Q: What are the two sequences?

A: The target, a fimbrial protein from Enterobacteriaceae: MNFGKIPVADFSTTQGTAAAGHKVTKTVQVKCTGMLDENIVYSTFNADPVDSSANMMKVLGNDDVGIMIYDKWDRMVKVTGGKMDMDMGVNNGGAETNSLTFSAAPASATGARPQPGTFEAYATITLEITN

The starting nanobody: QVQLVESGGGLVQAGGSLRLSCAASGRSIKRYVMGWFRQAPGKEREFVAAIFRVDGSTYYADSVKGRFTISRDNAKNTVYLQMNSLKPEDTAVYYCAADKPGSPDLTSPSSYAYWGQGTQVTVSS

Folding the sequences together gives this model.
Amino acid sequence: MNFGKIPVADFSTTQGTAAAGHKVTKTVQVKCTGMLDENIVYSTFNADPVDSSANMMKVLGNDDVGIMIYDKWDRMVKVTGGKMDMDMGVNNGGAETNSLTFSAAPASATGARPQPGTFEAYATITLEITN
Amino acid sequence: QVQLVESGGGLVQAGGSLRLSCAASGRSIKRYVMGWFRQAPGKEREFVAAIFRVDGSTYYADSVKGRFTISRDNAKNTVYLQMNSLKPEDTAVYYCAADKPGSPDLTSPSSYAYWGQGTQVTVSS
Repeated sequence: MNFGKIPVADFSTTQGTAAAGHKVTKTVQVKCTGMLDENIVYSTFNADPVDSSANMMKVLGNDDVGIMIYDKWDRMVKVTGGKMDMDMGVNNGGAETNSLTFSAAPASATGARPQPGTFEAYATITLEITN
Repeated sequence: QVQLVESGGGLVQAGGSLRLSCAASGRSIKRYVMGWFRQAPGKEREFVAAIFRVDGSTYYADSVKGRFTISRDNAKNTVYLQMNSLKPEDTAVYYCAADKPGSPDLTSPSSYAYWGQGTQVTVSS
């Protein structure tokens, strides 16, 4: 995911408020095989949180920037093991294409306007099949 | 593919309670966001409640919050709507629905692919 260039002025001075116009949505498709009717797929999001909030990812290179994660329903997702529903596709002989849609937005981690510069962050999305 | 059959409707006095059931067949309800809608005569079908797949979280229309409870029993492949403190304005045909993939607005009827036949609820004053 790439936010591109974000003017410093687009950051709110309110901690956890998404920078206006900088939310990015991603859809990931997953091909699953051997799926039973009672099986569902869900995802779990894990990243290093900002010290004051489990709803915001830390970034490298800027202590005043964090990243908020939203599910397809625009609900905040905890970055410390938050679960997300996936869209379940049609089961054809145990094969399904299932999909995850989520959004990310940069925000002030501290309520301070961040200094100019680059930032990046890393997260793990784990996919689980359950009964 | 999934077939939905509502039951438990009827006539009830204002302030009373009623529990609706939605029995599913053909597919496991675990695979769907399940919802309840209602339609009064001369009105459009309106959202009542939904229950999500993974965490079982719920979402309610403002007009029913605190009075209605959606739940599911995956072992019985059944969704319920417990309706308490019923008012005459709750009179409607109640429909159970299962979502379709890729639909972001759980309150829109267009986000649901499968529907039951409906069950009549009548609340007398």

Q: Where is the site?

A: It spans target strand residues, including I40 to Y42, K83 and E96, and loops carrying D37, E38, K72, W73, R75 and D85 to G89. Numbering is sequential along each chain, and mutations always refer to the binder. All structures and binding outcomes here are computed, with no experiment behind them.

Q: What does R53V+G102R+P104Y do?

A: Predicted binding is greatly reduced. In the starting reference, R53 in CDR2 hydrogen-bonds to the target's M86 backbone, and the G102 backbone in CDR3 to target D87. The variant has no reliable pose, so the cause is unclear.

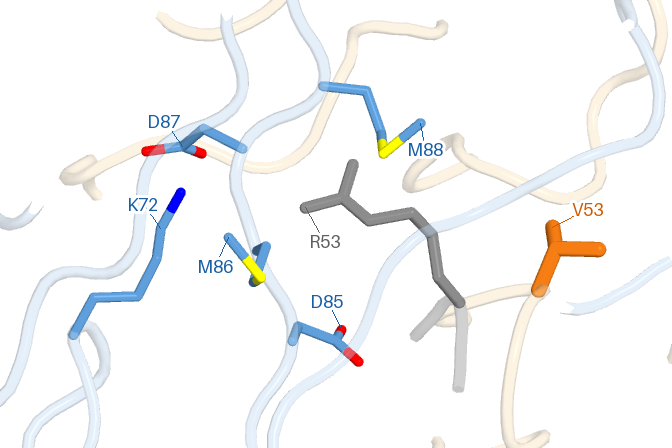
R53V, overlaid on the reference pose near target K72 and D85 to M88, with the old side chain gray, the new orange and the target blue. Each close-up shows one of several predicted models, with close polar atoms joined by dashes; a bond that most other predictions lack is treated as absent in the text.

Q: And S57G+L106N?

A: This is predicted to be neutral. G57 gives up a hydrogen bond to target R75, while N106 lies against target W73 as leucine does. The reference stays.

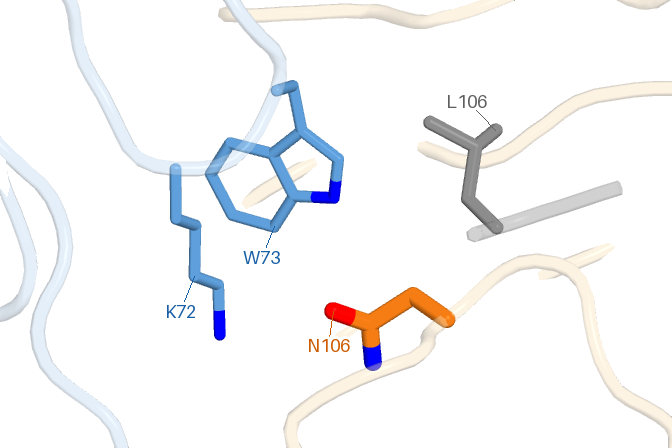
L106N beside target K72 and W73.

Q: What about S28R+R53V?

A: The pair is predicted to weaken binding sharply, leaving no dependable pose. It replaces S28 in CDR1, which contacts target D37, and again removes R53. That shared loss is suggestive, but neither variant isolates it.

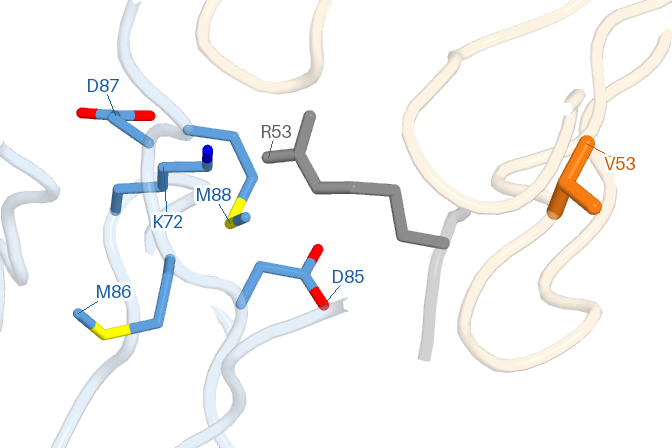
R53V near target K72, D85 and M86.

Q: L106M alone?

A: Predicted binding is essentially unchanged. Methionine takes over leucine's contact with target W73, so this CDR3 position seems to allow some variety.

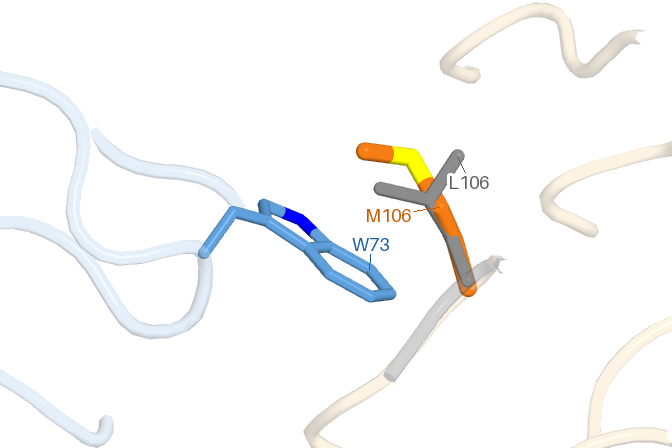
L106M next to target W73.

Q: How does R31N+V54G+S103G fare?

A: It is predicted to be highly deleterious, and its placement is uncertain. In the reference, R31 in CDR1 forms a salt bridge with target E96 and hydrogen-bonds to nearby backbone, while V54 in CDR2 rests against target Y42, K83 and D85. Shortening either could plausibly be costly.

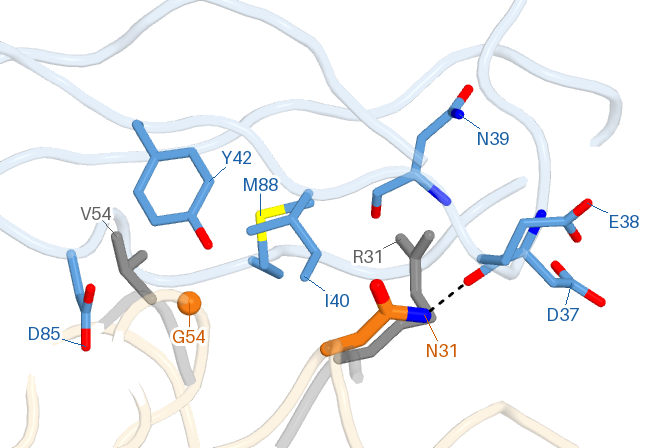
R31N and V54G with target D37 to I40, Y42 and D85.

Q: What happens with F52L?

A: Predicted binding is improved, and this becomes the reference. Phenylalanine touches target W73 and R75; leucine keeps only W73. Binder R53 gains a salt bridge to target D85, and binder Y59 hydrogen-bonds to R75 as S57 lets go. The smaller side chain may let CDR2 settle better.

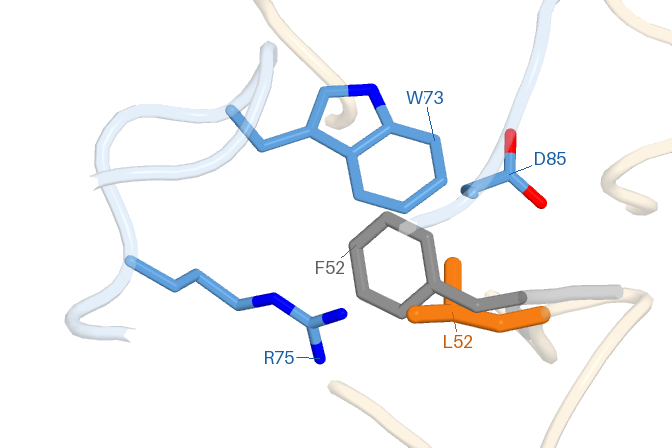
F52L with target W73, R75 and D85.

Q: Next, R27I+P101R?

A: These are predicted to weaken binding, so the reference stays. Isoleucine loses the contact with target D37, a salt-bridge partner of R27. R101 trades proline's packing against target D87 for a hydrogen bond to the target's M88 backbone, which apparently does not compensate.

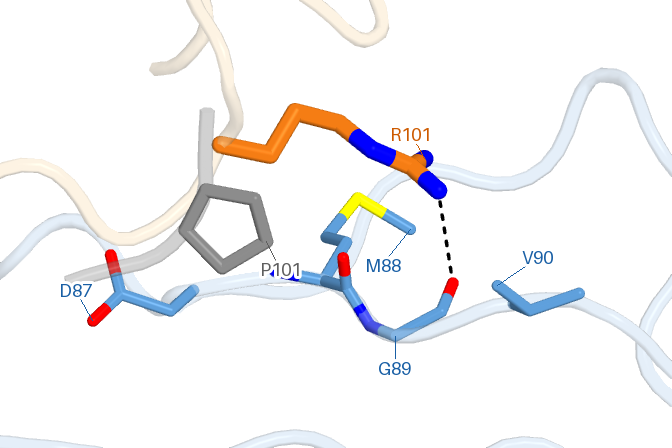
P101R beside target D87 to V90.

Q: And K30V+D99M?

A: The pair is predicted to be beneficial and is carried forward. V30 replaces lysine's hydrogen bonds to target backbone with packing against target E38 and I40. M99 reaches target W73, where aspartate has no stable contact, and binder R31 gains a salt bridge to target D37. Added nonpolar contact may explain the gain, though either mutation could supply it.

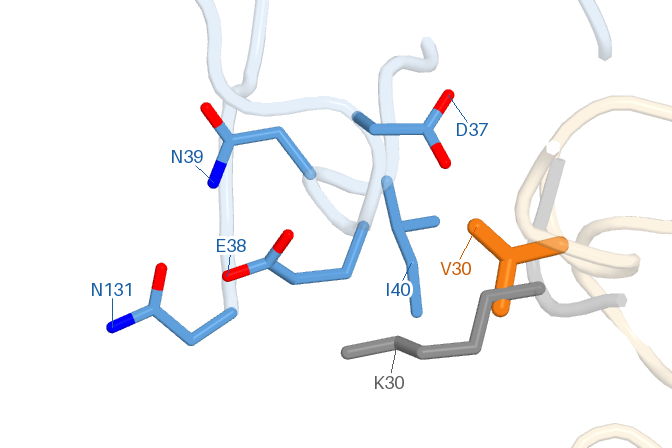
K30V near target E38, I40 and N131.

Q: What does G102K+P104V do?

A: Predicted binding is improved, making this the new reference. K102 keeps glycine's backbone hydrogen bond to target D87 and adds side-chain packing there. V104 sits against target W73, which proline only grazes. Both plausibly extend the surface CDR3 covers.

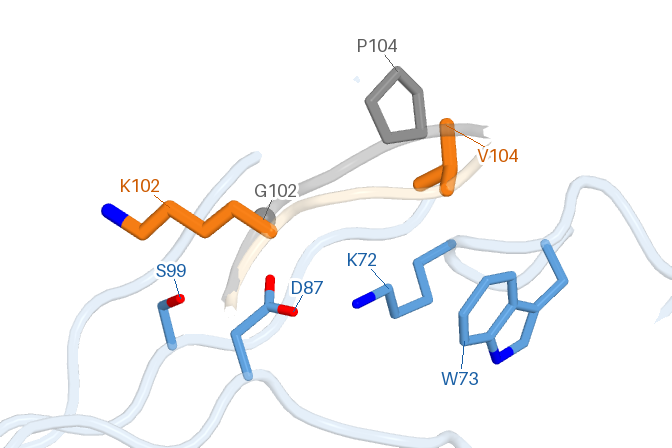
G102K and P104V with target K72, W73 and D87.

Q: How about R27K+V30T?

A: The change is predicted to be neutral and is not kept. Arginine and lysine at 27 both merely brush target D37. Threonine, shaped much like valine, preserves contact with target I40 and hydrogen-bonds to the target's E38 backbone.

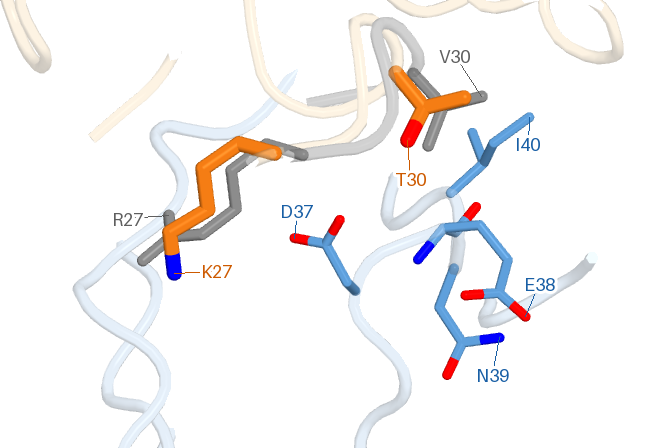
V30T and R27K beside target D37 to I40.

Q: And R53L+L106Q?

A: Predicted binding is greatly reduced. R53 hydrogen-bonds to the backbone of target V41 and M86 and pairs with target D85; leucine can only lean against D85. Q106 largely loses target W73. Since position 106 tolerates other substitutions, the arginine is the likelier loss.

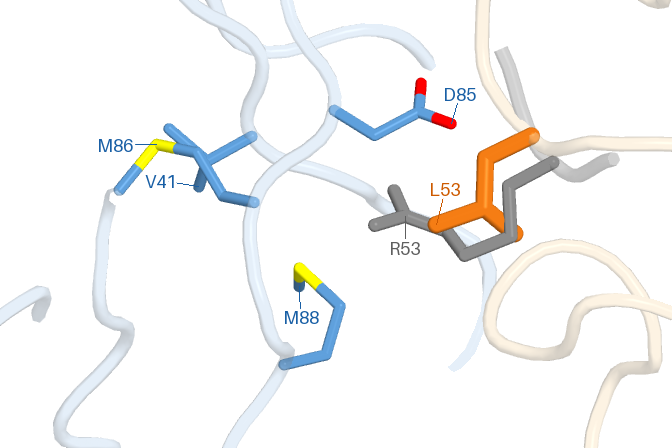
R53L among target V41, D85, M86 and M88.

Q: What does R31H do by itself?

A: It is predicted to be strongly deleterious. Arginine forms salt bridges with target D37 and E96 and hydrogen-bonds to the target's G89 backbone. Histidine hydrogen-bonds to D37 but loses those links. Being shorter and mostly uncharged, it seems poorly suited to this acidic patch.

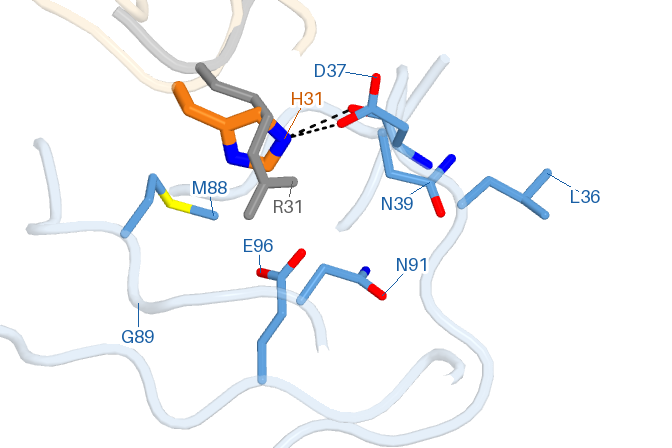
R31H with target D37, M88, G89 and E96.

Q: What about S28T+S57I+M99N?

A: Together they are predicted to weaken binding substantially. T28 loses serine's backbone hydrogen bond to target D37 and most of its packing. I57 touches target R75 without a hydrogen bond, and N99 loses target W73. These losses cannot be weighed separately.

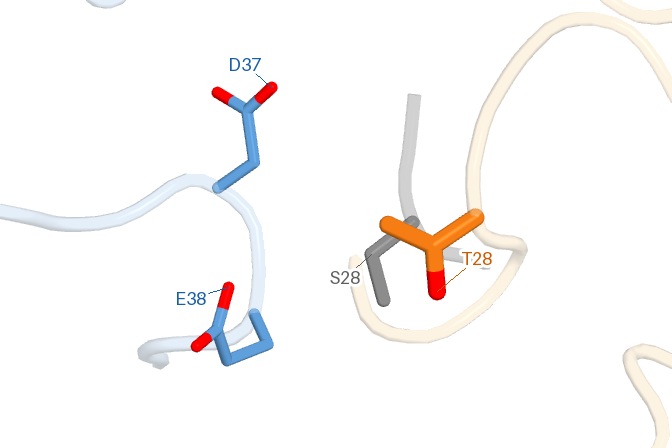
S28T beside target D37 and E38.

Q: And L52Q+K102W?

A: Predicted binding is reduced by a wide margin, with no trustworthy pose. A polar group replaces the leucine against target W73, and a bulky ring replaces the lysine against target D87. Either might fit badly.

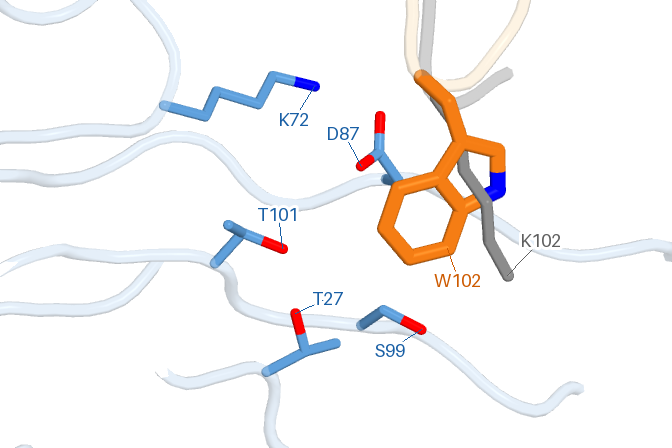
K102W near target K72, D87, S99 and T101.

Q: How does R27K+V54I+V104R fare?

A: It is predicted to strengthen binding and becomes the reference. I54 keeps valine's contacts with target Y42 and D85 and also reaches target K83. R104 retains target W73 and adds a salt bridge to target D87, despite lying against the like-charged target K72. K27 remains peripheral, so the other two probably matter more.

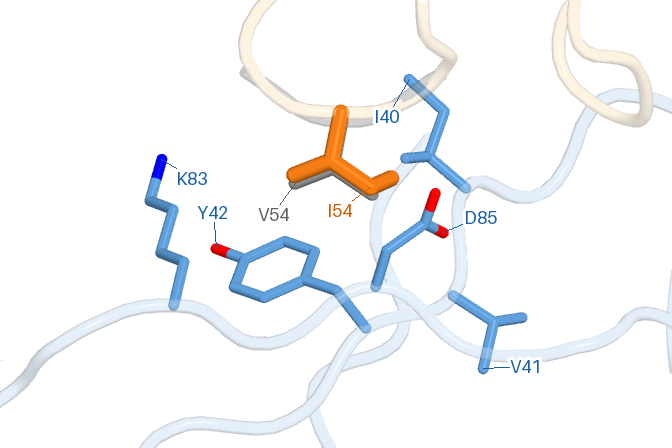
V54I with target Y42, K83 and D85.

Q: What happens with R31K+K102G+R104S?

A: Predicted binding is greatly reduced. K31 keeps the salt bridge to target E96, but loses the one to target D37 and arginine's hydrogen bonds to target backbone. G102 meets target D87 through backbone alone, and S104 loses its salt bridge there. Lysine may be an incomplete substitute, but the CDR3 losses confound that reading.

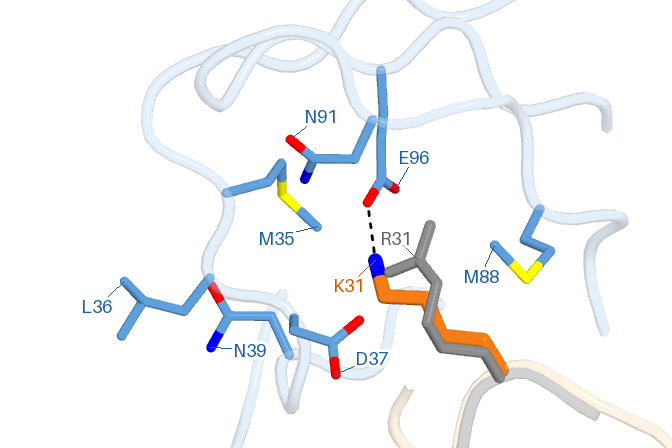
R31K near target D37, M88 and E96.

Q: And R31I+Y59F?

A: This is predicted to be severely deleterious, and no convincing pose emerges. Isoleucine cannot make arginine's salt bridges to target D37 and E96. Y59 only skims target R75 in the reference, so position 31 is the likelier cause.

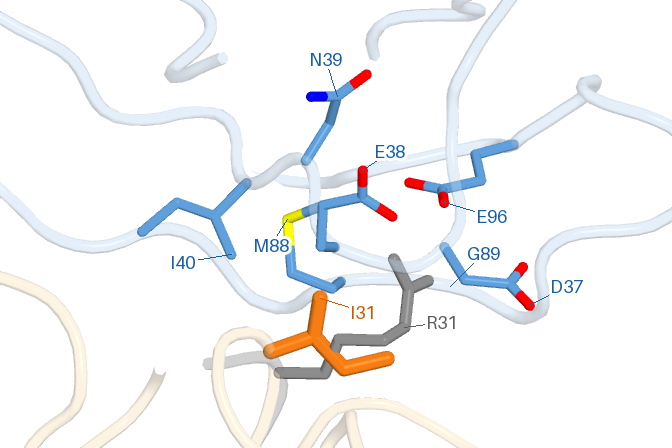
R31I near target D37, G89 and E96.

Q: Which design is best overall?

A: The last reference, carrying R27K+K30V+F52L+V54I+D99M+G102K+P104R. Its interface is confidently modelled, and its predicted binding is much improved over the start.

Its sequence is: QVQLVESGGGLVQAGGSLRLSCAASGKSIVRYVMGWFRQAPGKEREFVAAILRIDGSTYYADSVKGRFTISRDNAKNTVYLQMNSLKPEDTAVYYCAAMKPKSRDLTSPSSYAYWGQGTQVTVSS

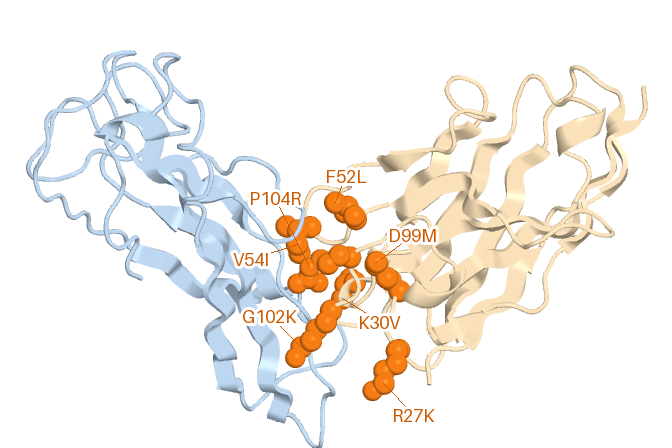
The final complex, with the target pale blue, the binder pale orange and side chains that differ from the start as orange spheres.

Q: What does this target want from a binder?

A: The predictions favor arginines that link acidic side chains with nearby target backbone: R31 at target D37 and E96, and R53 at target D85. Every variant replacing either fares far worse, though only R31H isolates the effect. They also favor long basic side chains at binder 102 and 104, beside target D87.

Around target W73, they favor nonpolar packing from binder V33, L52 and M99, with leucine preferred to phenylalanine at 52. Branched side chains suit binder 30, against target I40, and binder 54, against target Y42. Binder 106 tolerates some variety, and 27 accepts arginine or lysine.

They argue against short or uncharged replacements at 31 and 53. More tentatively, since these mutations come only in combinations, they disfavor replacing S28, polar residues at 52 or 99, and tryptophan at 102.